The target is a NUDIX hydrolase from Bacillota, and the sequence used here may be one domain of the protein. The binder is a 123-residue nanobody (VHH), numbered sequentially along its chain rather than by an antibody scheme.

Target sequence: MDFYEKTEKESIIYQGKIIKVKELDIKLPNGLMGKREIVEHPGAVAILTTTKDGKIVLIKQFRKACEEILWEIPAGKLEKGEAPLDCAKRELKEETGYTARNWALLGKFYTSPGFCNELIYIYLASNLIAGEAILDEDENLEQYLLDSSQIDNLIENGHIKDMKTITALLFFKQLQSKDKGD

Starting nanobody: QVQLVESGGGLVQAGGSLRLSCAASGANFRRLAVTWFRQAPGKEREFVAAVSAFVDETTYLPSVKGRFTISRDNAKNTVYLQMSSLKPEDTAVYYCGGMRIFVSEEPEDYDYWGQGTQVTVSS

Folding the sequences together gives this model.
Amino acid sequence: MDFYEKTEKESIIYQGKIIKVKELDIKLPNGLMGKREIVEHPGAVAILTTTKDGKIVLIKQFRKACEEILWEIPAGKLEKGEAPLDCAKRELKEETGYTARNWALLGKFYTSPGFCNELIYIYLASNLIAGEAILDEDENLEQYLLDSSQIDNLIENGHIKDMKTITALLFFKQLQSKDKGD
Amino acid sequence: QVQLVESGGGLVQAGGSLRLSCAASGANFRRLAVTWFRQAPGKEREFVAAVSAFVDETTYLPSVKGRFTISRDNAKNTVYLQMSSLKPEDTAVYYCGGMRIFVSEEPEDYDYWGQGTQVTVSS
């Protein structure tokens, strides 16, 4: 069965600095007409960063959309023409001051595919060199180094509410367990 | 135990092409990042190209970008370096380095090394 939805008409509802909101008229595979509300997003990176002694870098920041302070791994939006890895290095340095020598891309993930095409590249980073963070004028965040028991506690008590962060943490734990066991 | 074996080196005229192979054994290849380095006489081992272990993300030394292509074949446990438009300054012993999960541009970060394959580009 073909699941493709053909776009018949596109209307731009809002054009912002970061996002574009569109309404699409679409034709379903069965010939019925429908509408889709779509948010276009430039994409982002997120970085799960580990220290030599096995600690993980998290930040806390206020997220206006949720009206909450969230625990997150460092993250930022892609700039026009910027390769994801370059973005990840830049954002890690800007938000935490760390420069990492070792990198791995875990994968690319849609965050809200029901209405938004934001694609997040999730990286691991290690072998760190400390430095000074360089925050934008409108960025307020606090950096934390957490050991595995502190991370487990945050997960078990439901304190990690950010999906890219919980995805990275659980993926990383999966990688560690498979290497230790057969 | 992890073993890396390079092959495909040789003598080639400037402007020619070569394909290097790095075959890996004794490791979980899907968790092994394999990166190409090279060492010219009297010089330090330098990063050439890397490919991620999980997804096909590639990184290149600027002087080889557009001429060299790194690729990964998980079915054959092999990483390739396709070299084209070769220049005399590409003459070196080419090594593949292996590290679990991560890629680095620094040779000292790698745990496993092959014995190398000589590439010689004549004028």

The site combines strands, which carry target residues R101 to G107 and Y123 to S126, with a helix bearing L175, K178 and D179. In the starting design, CDR3 lies along the strand around target W103 and reaches the helix, CDR2 sits by target L105 and L106, and R31 of CDR1 rests against the helix. The structures and binding outcomes below are all computed predictions, with no affinity measurements behind them.

## Mutant D109E

Binder D109, in CDR3, forms a salt bridge with target R101 and a hydrogen bond to N127. With D109E, predicted binding stays about level with the starting design, which remains the running best.

The glutamate keeps the bond to target N127 and loses the salt bridge, but now rests against and hydrogen-bonds to N102. One polar contact probably makes up for the other.

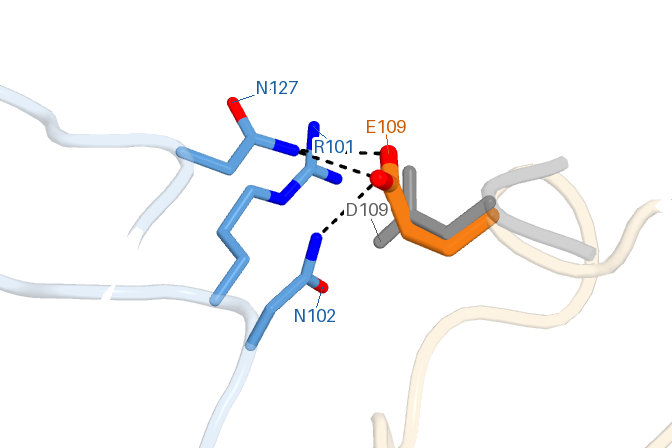
D109E beside target R101, N102 and N127, with the old side chain in gray, the new one in orange and the target's residues in blue. The close-ups each come from a single predicted structure, whose polar contacts are dashed; only those that persist from model to model count as bonds in the text.

## Mutant F102Y

Binder F102, in CDR3, lies against target N102, W103, A104, L124, A125 and S126. F102Y brings a gain in predicted affinity and becomes the running best.

The tyrosine covers the same patch except for A104, and binder R31 loses its contact with target K178. No new hydrogen bond appears, so the contacts do not explain the gain. A ring with a hydroxyl may simply suit a patch that is partly polar.

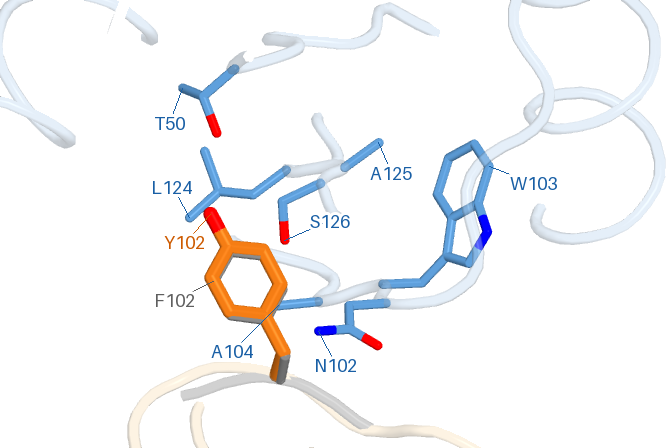
F102Y among target T50, N102, W103, A104, L124, A125 and S126.

## Mutant I101V

In the running best, CDR3 residue I101 only grazes target A104, L124 and L175. Predicted affinity after I101V is essentially unchanged, and the mutation is not kept.

Valine still brushes target A104 and L124 but no longer reaches L175. So light a contact apparently contributes little.

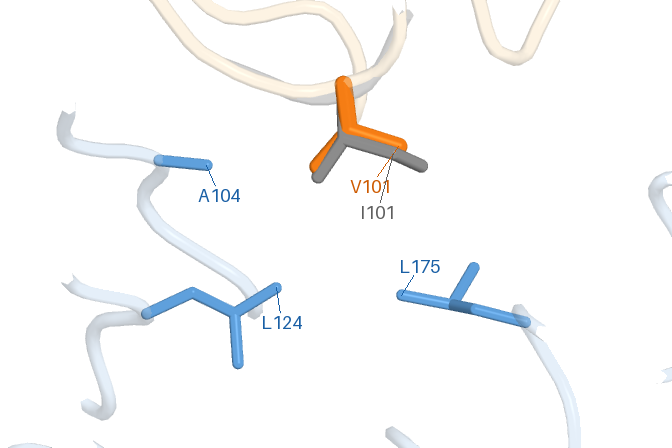
I101V near target A104, L124 and L175.

## Mutant S104M

Binder S104, in CDR3, makes only faint contact with target R101 and N102. The modelled grip of the S104M variant loosens sharply, so serine stays.

The mutant has no reliable pose from which to read contacts. In the starting design, this serine hydrogen-bonds to the backbone of target R101, and a long nonpolar side chain may fit poorly so close to the strand.

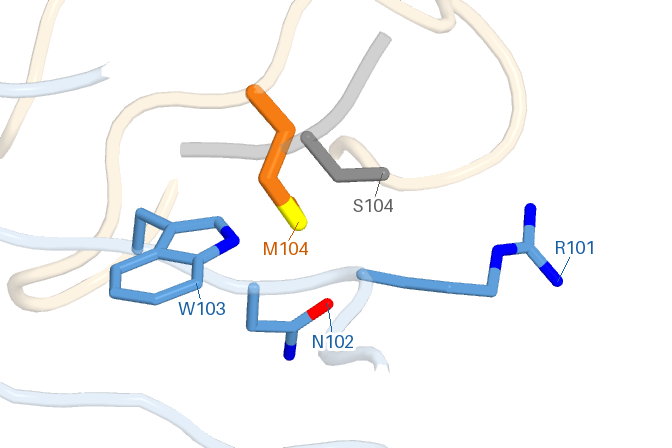
S104M beside target R101, N102 and W103.

## Mutant Y102I

Y102I replaces the binder ring that covers target N102, W103 and L124 to S126. By the model's reckoning, the variant is a far weaker binder than the running best, and it is dropped.

It cannot be placed on the target with confidence. Isoleucine is hydrophobic, but short and branched, and probably cannot spread across both strands as a flat ring does.

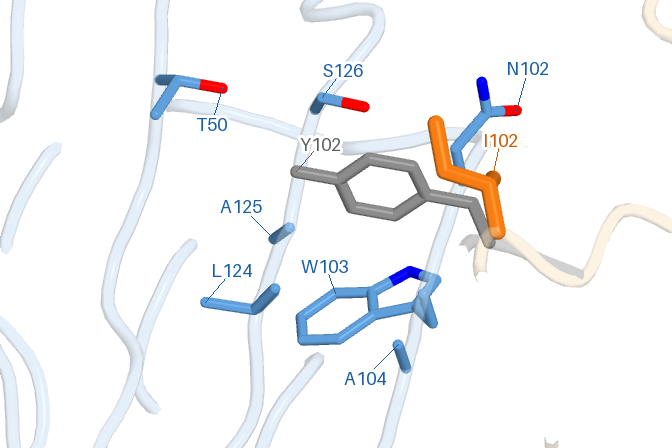
Y102I, laid onto the earlier design's pose, with target N102, W103 and L124 to S126 among the surrounding residues.

## Mutant S104P

S104P puts proline in place of the binder serine that sits lightly against target R101 and N102. Relative to the running best, it greatly weakens the predicted association and is discarded.

No dependable pose emerges. Proline restricts the backbone right beside binder V103, which pairs with the target strand. Like methionine, it also lacks serine's hydroxyl, so both results suggest a need for a small polar residue.

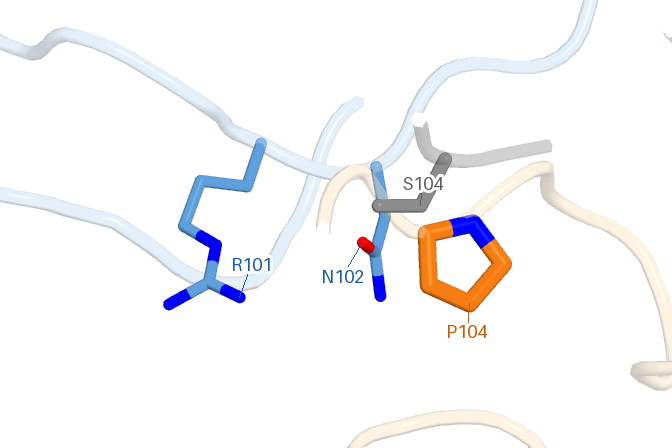
S104P, laid onto the earlier design's pose, near target R101 and N102.

## Mutant F54L+V55A+V103Y

In CDR2, F54 contacts target L106 and L175, and V55 contacts L105. In CDR3, V103 makes a backbone-to-backbone hydrogen bond with target W103. With F54L+V55A+V103Y, predicted binding improves, and all three mutations pass into the running best.

The smaller L54 and A55 keep their predecessors' partners. Binder Y103 retains the backbone bond and adds packing against target W103. Elsewhere, binder R31 gains a hydrogen bond to the backbone of target L175, while binder M99 eases away from N102. The added aromatic contact is a plausible cause, but this mutant cannot separate the three changes.

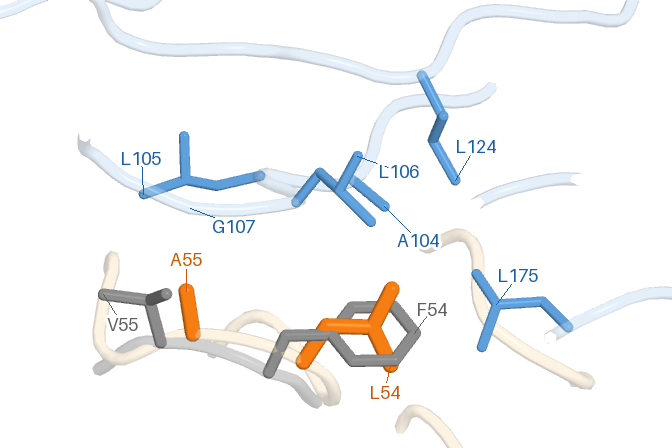
F54L+V55A with target A104, L105, L106, G107, L124 and L175.

## Mutant L54V+S104Y+E106W

Binder L54 sits against target L106 and L175, S104 skims R101 and N102, and CDR3 residue E106 leans on R101. L54V+S104Y+E106W shows a large loss of predicted affinity, and none of it is kept.

The complex has no trustworthy pose. S104Y is a suspect, given the other replacements of that serine. However, valine may also fall short of the target leucines, and E106W removes an acid next to an arginine.

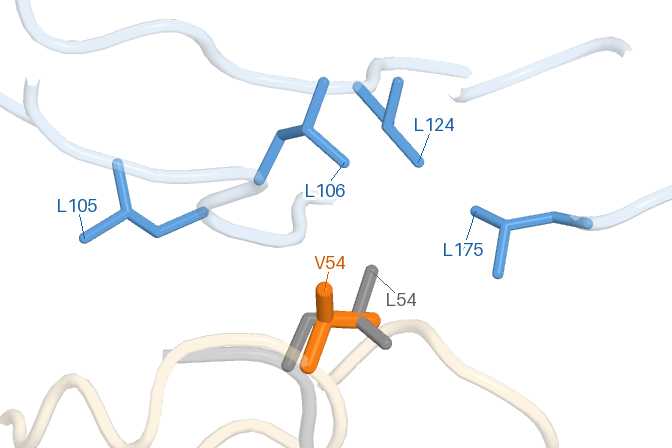
The L54V mutation with target L105, L106, L124 and L175.

## Mutant E57D

Binder E57, in CDR2, touches target L105 and Y123 and hydrogen-bonds to the latter. Computed affinity after E57D is about the same, and the running best keeps its glutamate.

The shorter aspartate still touches target L105 but loses Y123 altogether. That hydrogen bond therefore seems dispensable, at least while the residue stays acidic.

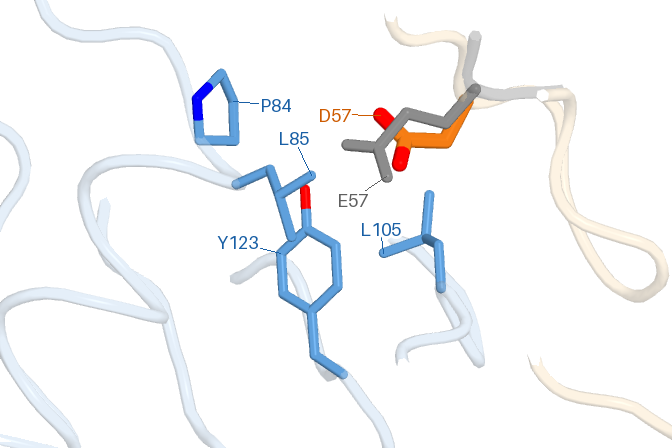
E57D near target P84, L85, L105 and Y123.

## Mutant Y102P

Binder Y102 spans target N102 and W103 on one strand and L124 to S126 on the other. With Y102P, the predicted hold on the target slackens drastically, so tyrosine stays.

The model finds no convincing placement. Proline removes the aromatic surface, as isoleucine does, and may also distort the loop where it pairs with the target.

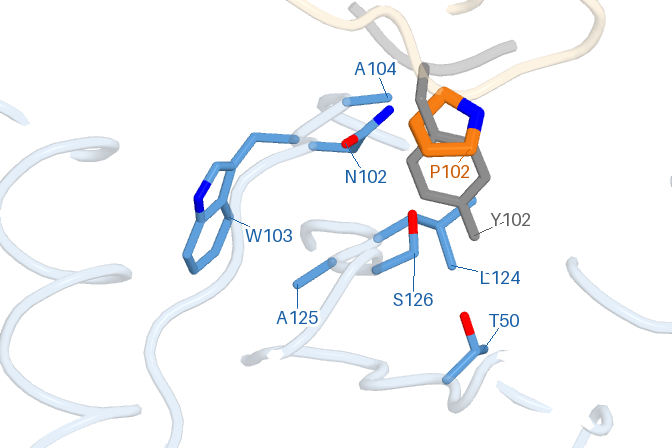
Y102P with target T50, N102, W103, A104 and L124 to S126.

## Mutant D56G+M99L+Y102F

CDR2 residue D56 has no lasting contact with the target, CDR3 residue M99 just brushes target N102, and Y102 covers its two-strand patch. The model rates D56G+M99L+Y102F a much weaker binder than the running best, and it is set aside.

All three positions keep essentially the same contacts, which leaves the drop unexplained. Y102F undoes an earlier gain and probably contributes. Glycine could also make CDR2 more flexible, or leucine could shift CDR3, but the effects cannot be told apart.

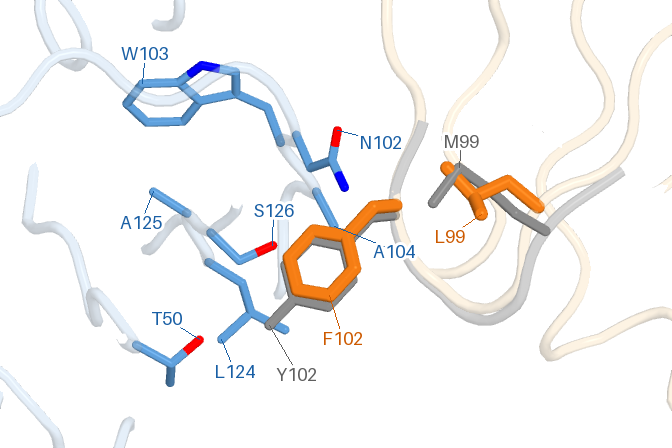
Y102F and M99L, with target N102, W103 and L124 to S126 among the residues drawn.

## Mutant Y103W

Binder Y103 rests on target W103 and pairs with it through the backbone. Y103W strengthens the predicted association and becomes the running best.

The new tryptophan keeps both interactions, adds a hydrogen bond to the backbone of target W103, and extends to target L85. The indole's larger surface and its NH donor probably account for the gain. This also fits the idea that V103Y helped earlier.

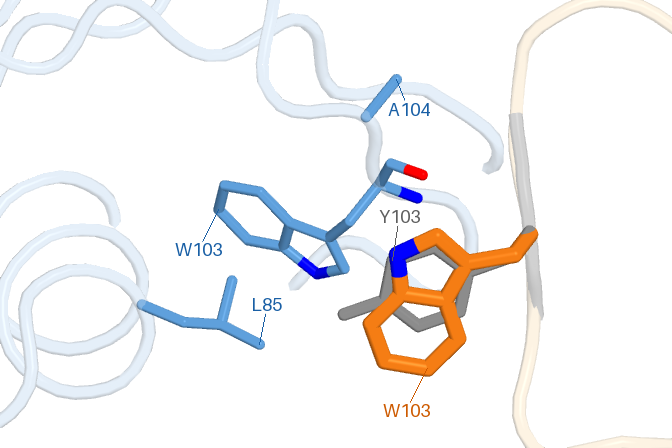
Binder Y103W against target L85, W103 and A104.

## Mutant Y102W

Y102W enlarges the binder ring that lies on target N102, W103, L124, A125 and S126. Predicted binding deteriorates steeply relative to the running best, and the mutation is not adopted.

Tryptophan keeps all those partners, reaches target F172 and hydrogen-bonds to S126, so the contacts alone would suggest a gain. The larger ring may fit only with strain. Together with isoleucine and proline, this points to a site sized for a single six-membered aromatic ring.

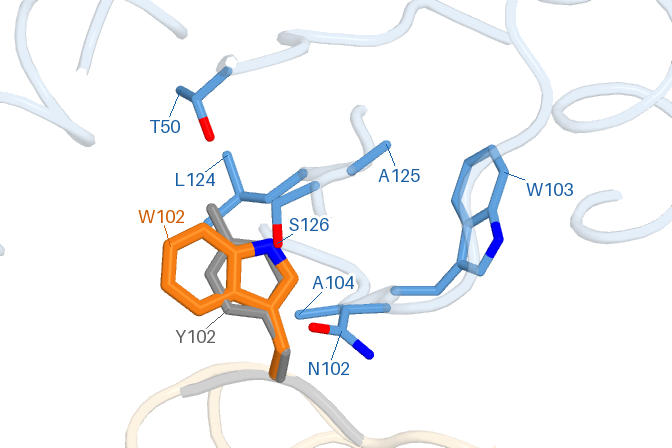
Y102W among target T50, N102, W103, A104, L124, A125 and S126.

## Mutant R100Y

Binder R100, in CDR3, lies against target D179, forms a salt bridge with it and hydrogen-bonds to the backbone of L175. R100Y gives rough parity in predicted affinity, and arginine is retained.

The tyrosine makes no stable contact with the target, so all of these interactions go at little apparent cost. Near the chain's end they may be exposed to water, where charge pairs often add little.

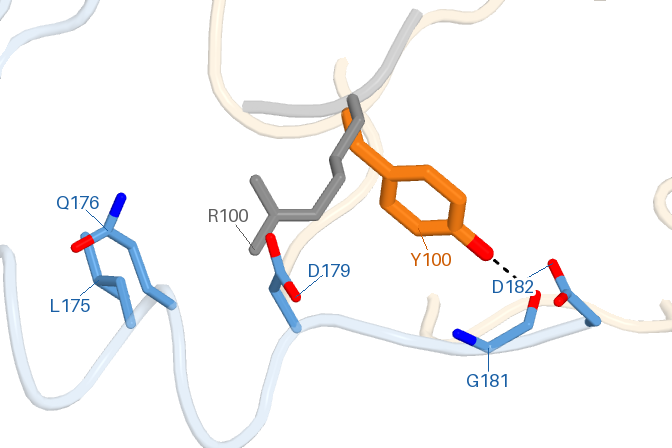
R100Y near target L175, Q176, D179, G181 and D182.

## Mutant E57M

E57M swaps out the binder glutamate that contacts target L105 and bonds to Y123. Predicted affinity is greatly reduced, and the running best stands.

Methionine touches only target L105, just as aspartate does, so losing Y123 cannot by itself explain the result. The likelier difference is the carboxylate, which may suit the local charge or water exposure, or help shape CDR2.

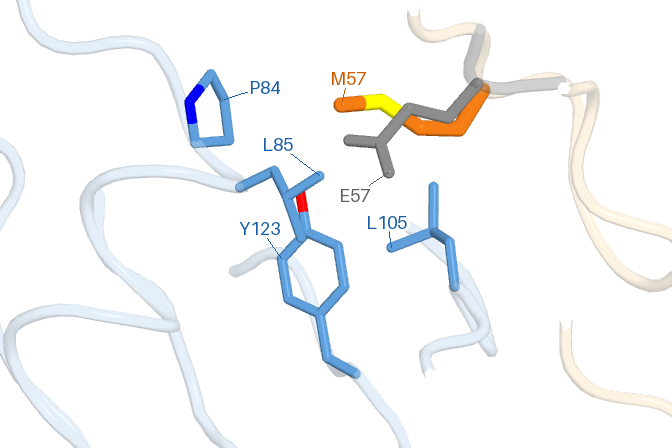
E57M near target P84, L85, L105 and Y123.

## Mutant L54Y

Binder L54 bridges target L106 on the strand and L175 on the helix. The modelled grip of the L54Y variant loosens, so leucine stays.

Tyrosine keeps target L175 but loses L106. Both phenylalanine and leucine reach the pair, so the added hydroxyl, more than the ring, probably sits badly in this nonpolar spot.

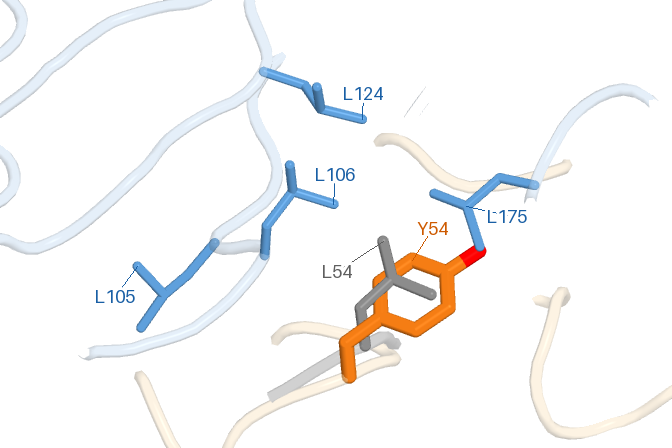
L54Y with target L105, L106, L124 and L175.

## The best design and what the target favors

The best design overall carries F54L+V55A+F102Y+V103W relative to the start. It is predicted to bind far better than the starting nanobody, and its interface is modelled with confidence.

Final nanobody: QVQLVESGGGLVQAGGSLRLSCAASGANFRRLAVTWFRQAPGKEREFVAAVSALADETTYLPSVKGRFTISRDNAKNTVYLQMSSLKPEDTAVYYCGGMRIYWSEEPEDYDYWGQGTQVTVSS

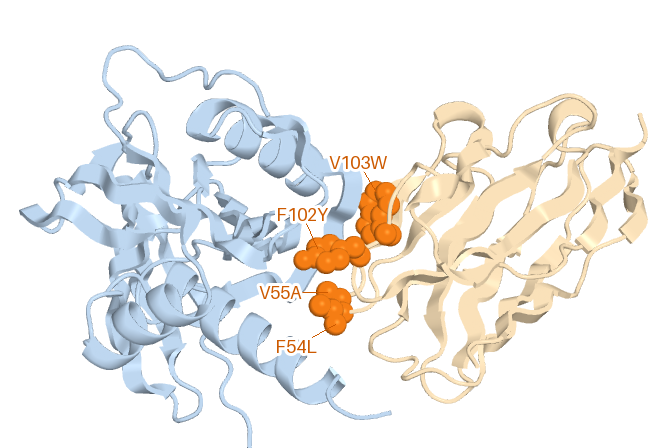
The whole final complex, with the target in pale blue, the binder in pale orange and the side chains that differ from the start as orange spheres.

The predictions favor an interface centered on binder positions 102 to 104, running along the target strand. Position 102 does best with tyrosine, while isoleucine, proline and tryptophan are all costly. Position 103 favors tryptophan, which keeps the backbone pairing and covers target W103 and L85. Position 104 favors its small, polar serine over bulk or proline.

In CDR2, the predictions favor a nonpolar residue such as leucine at 54, between target L106 and L175, and disfavor tyrosine there. Alanine is enough at 55 in the combination tried. Position 57 accepts either acid but not methionine.

Binder positions 100, 101 and 109 each tolerate the substitution tried, even when a salt bridge is lost. Extra contacts are no guarantee of better predicted binding: the side chain's size and polarity have to suit its own patch of the target.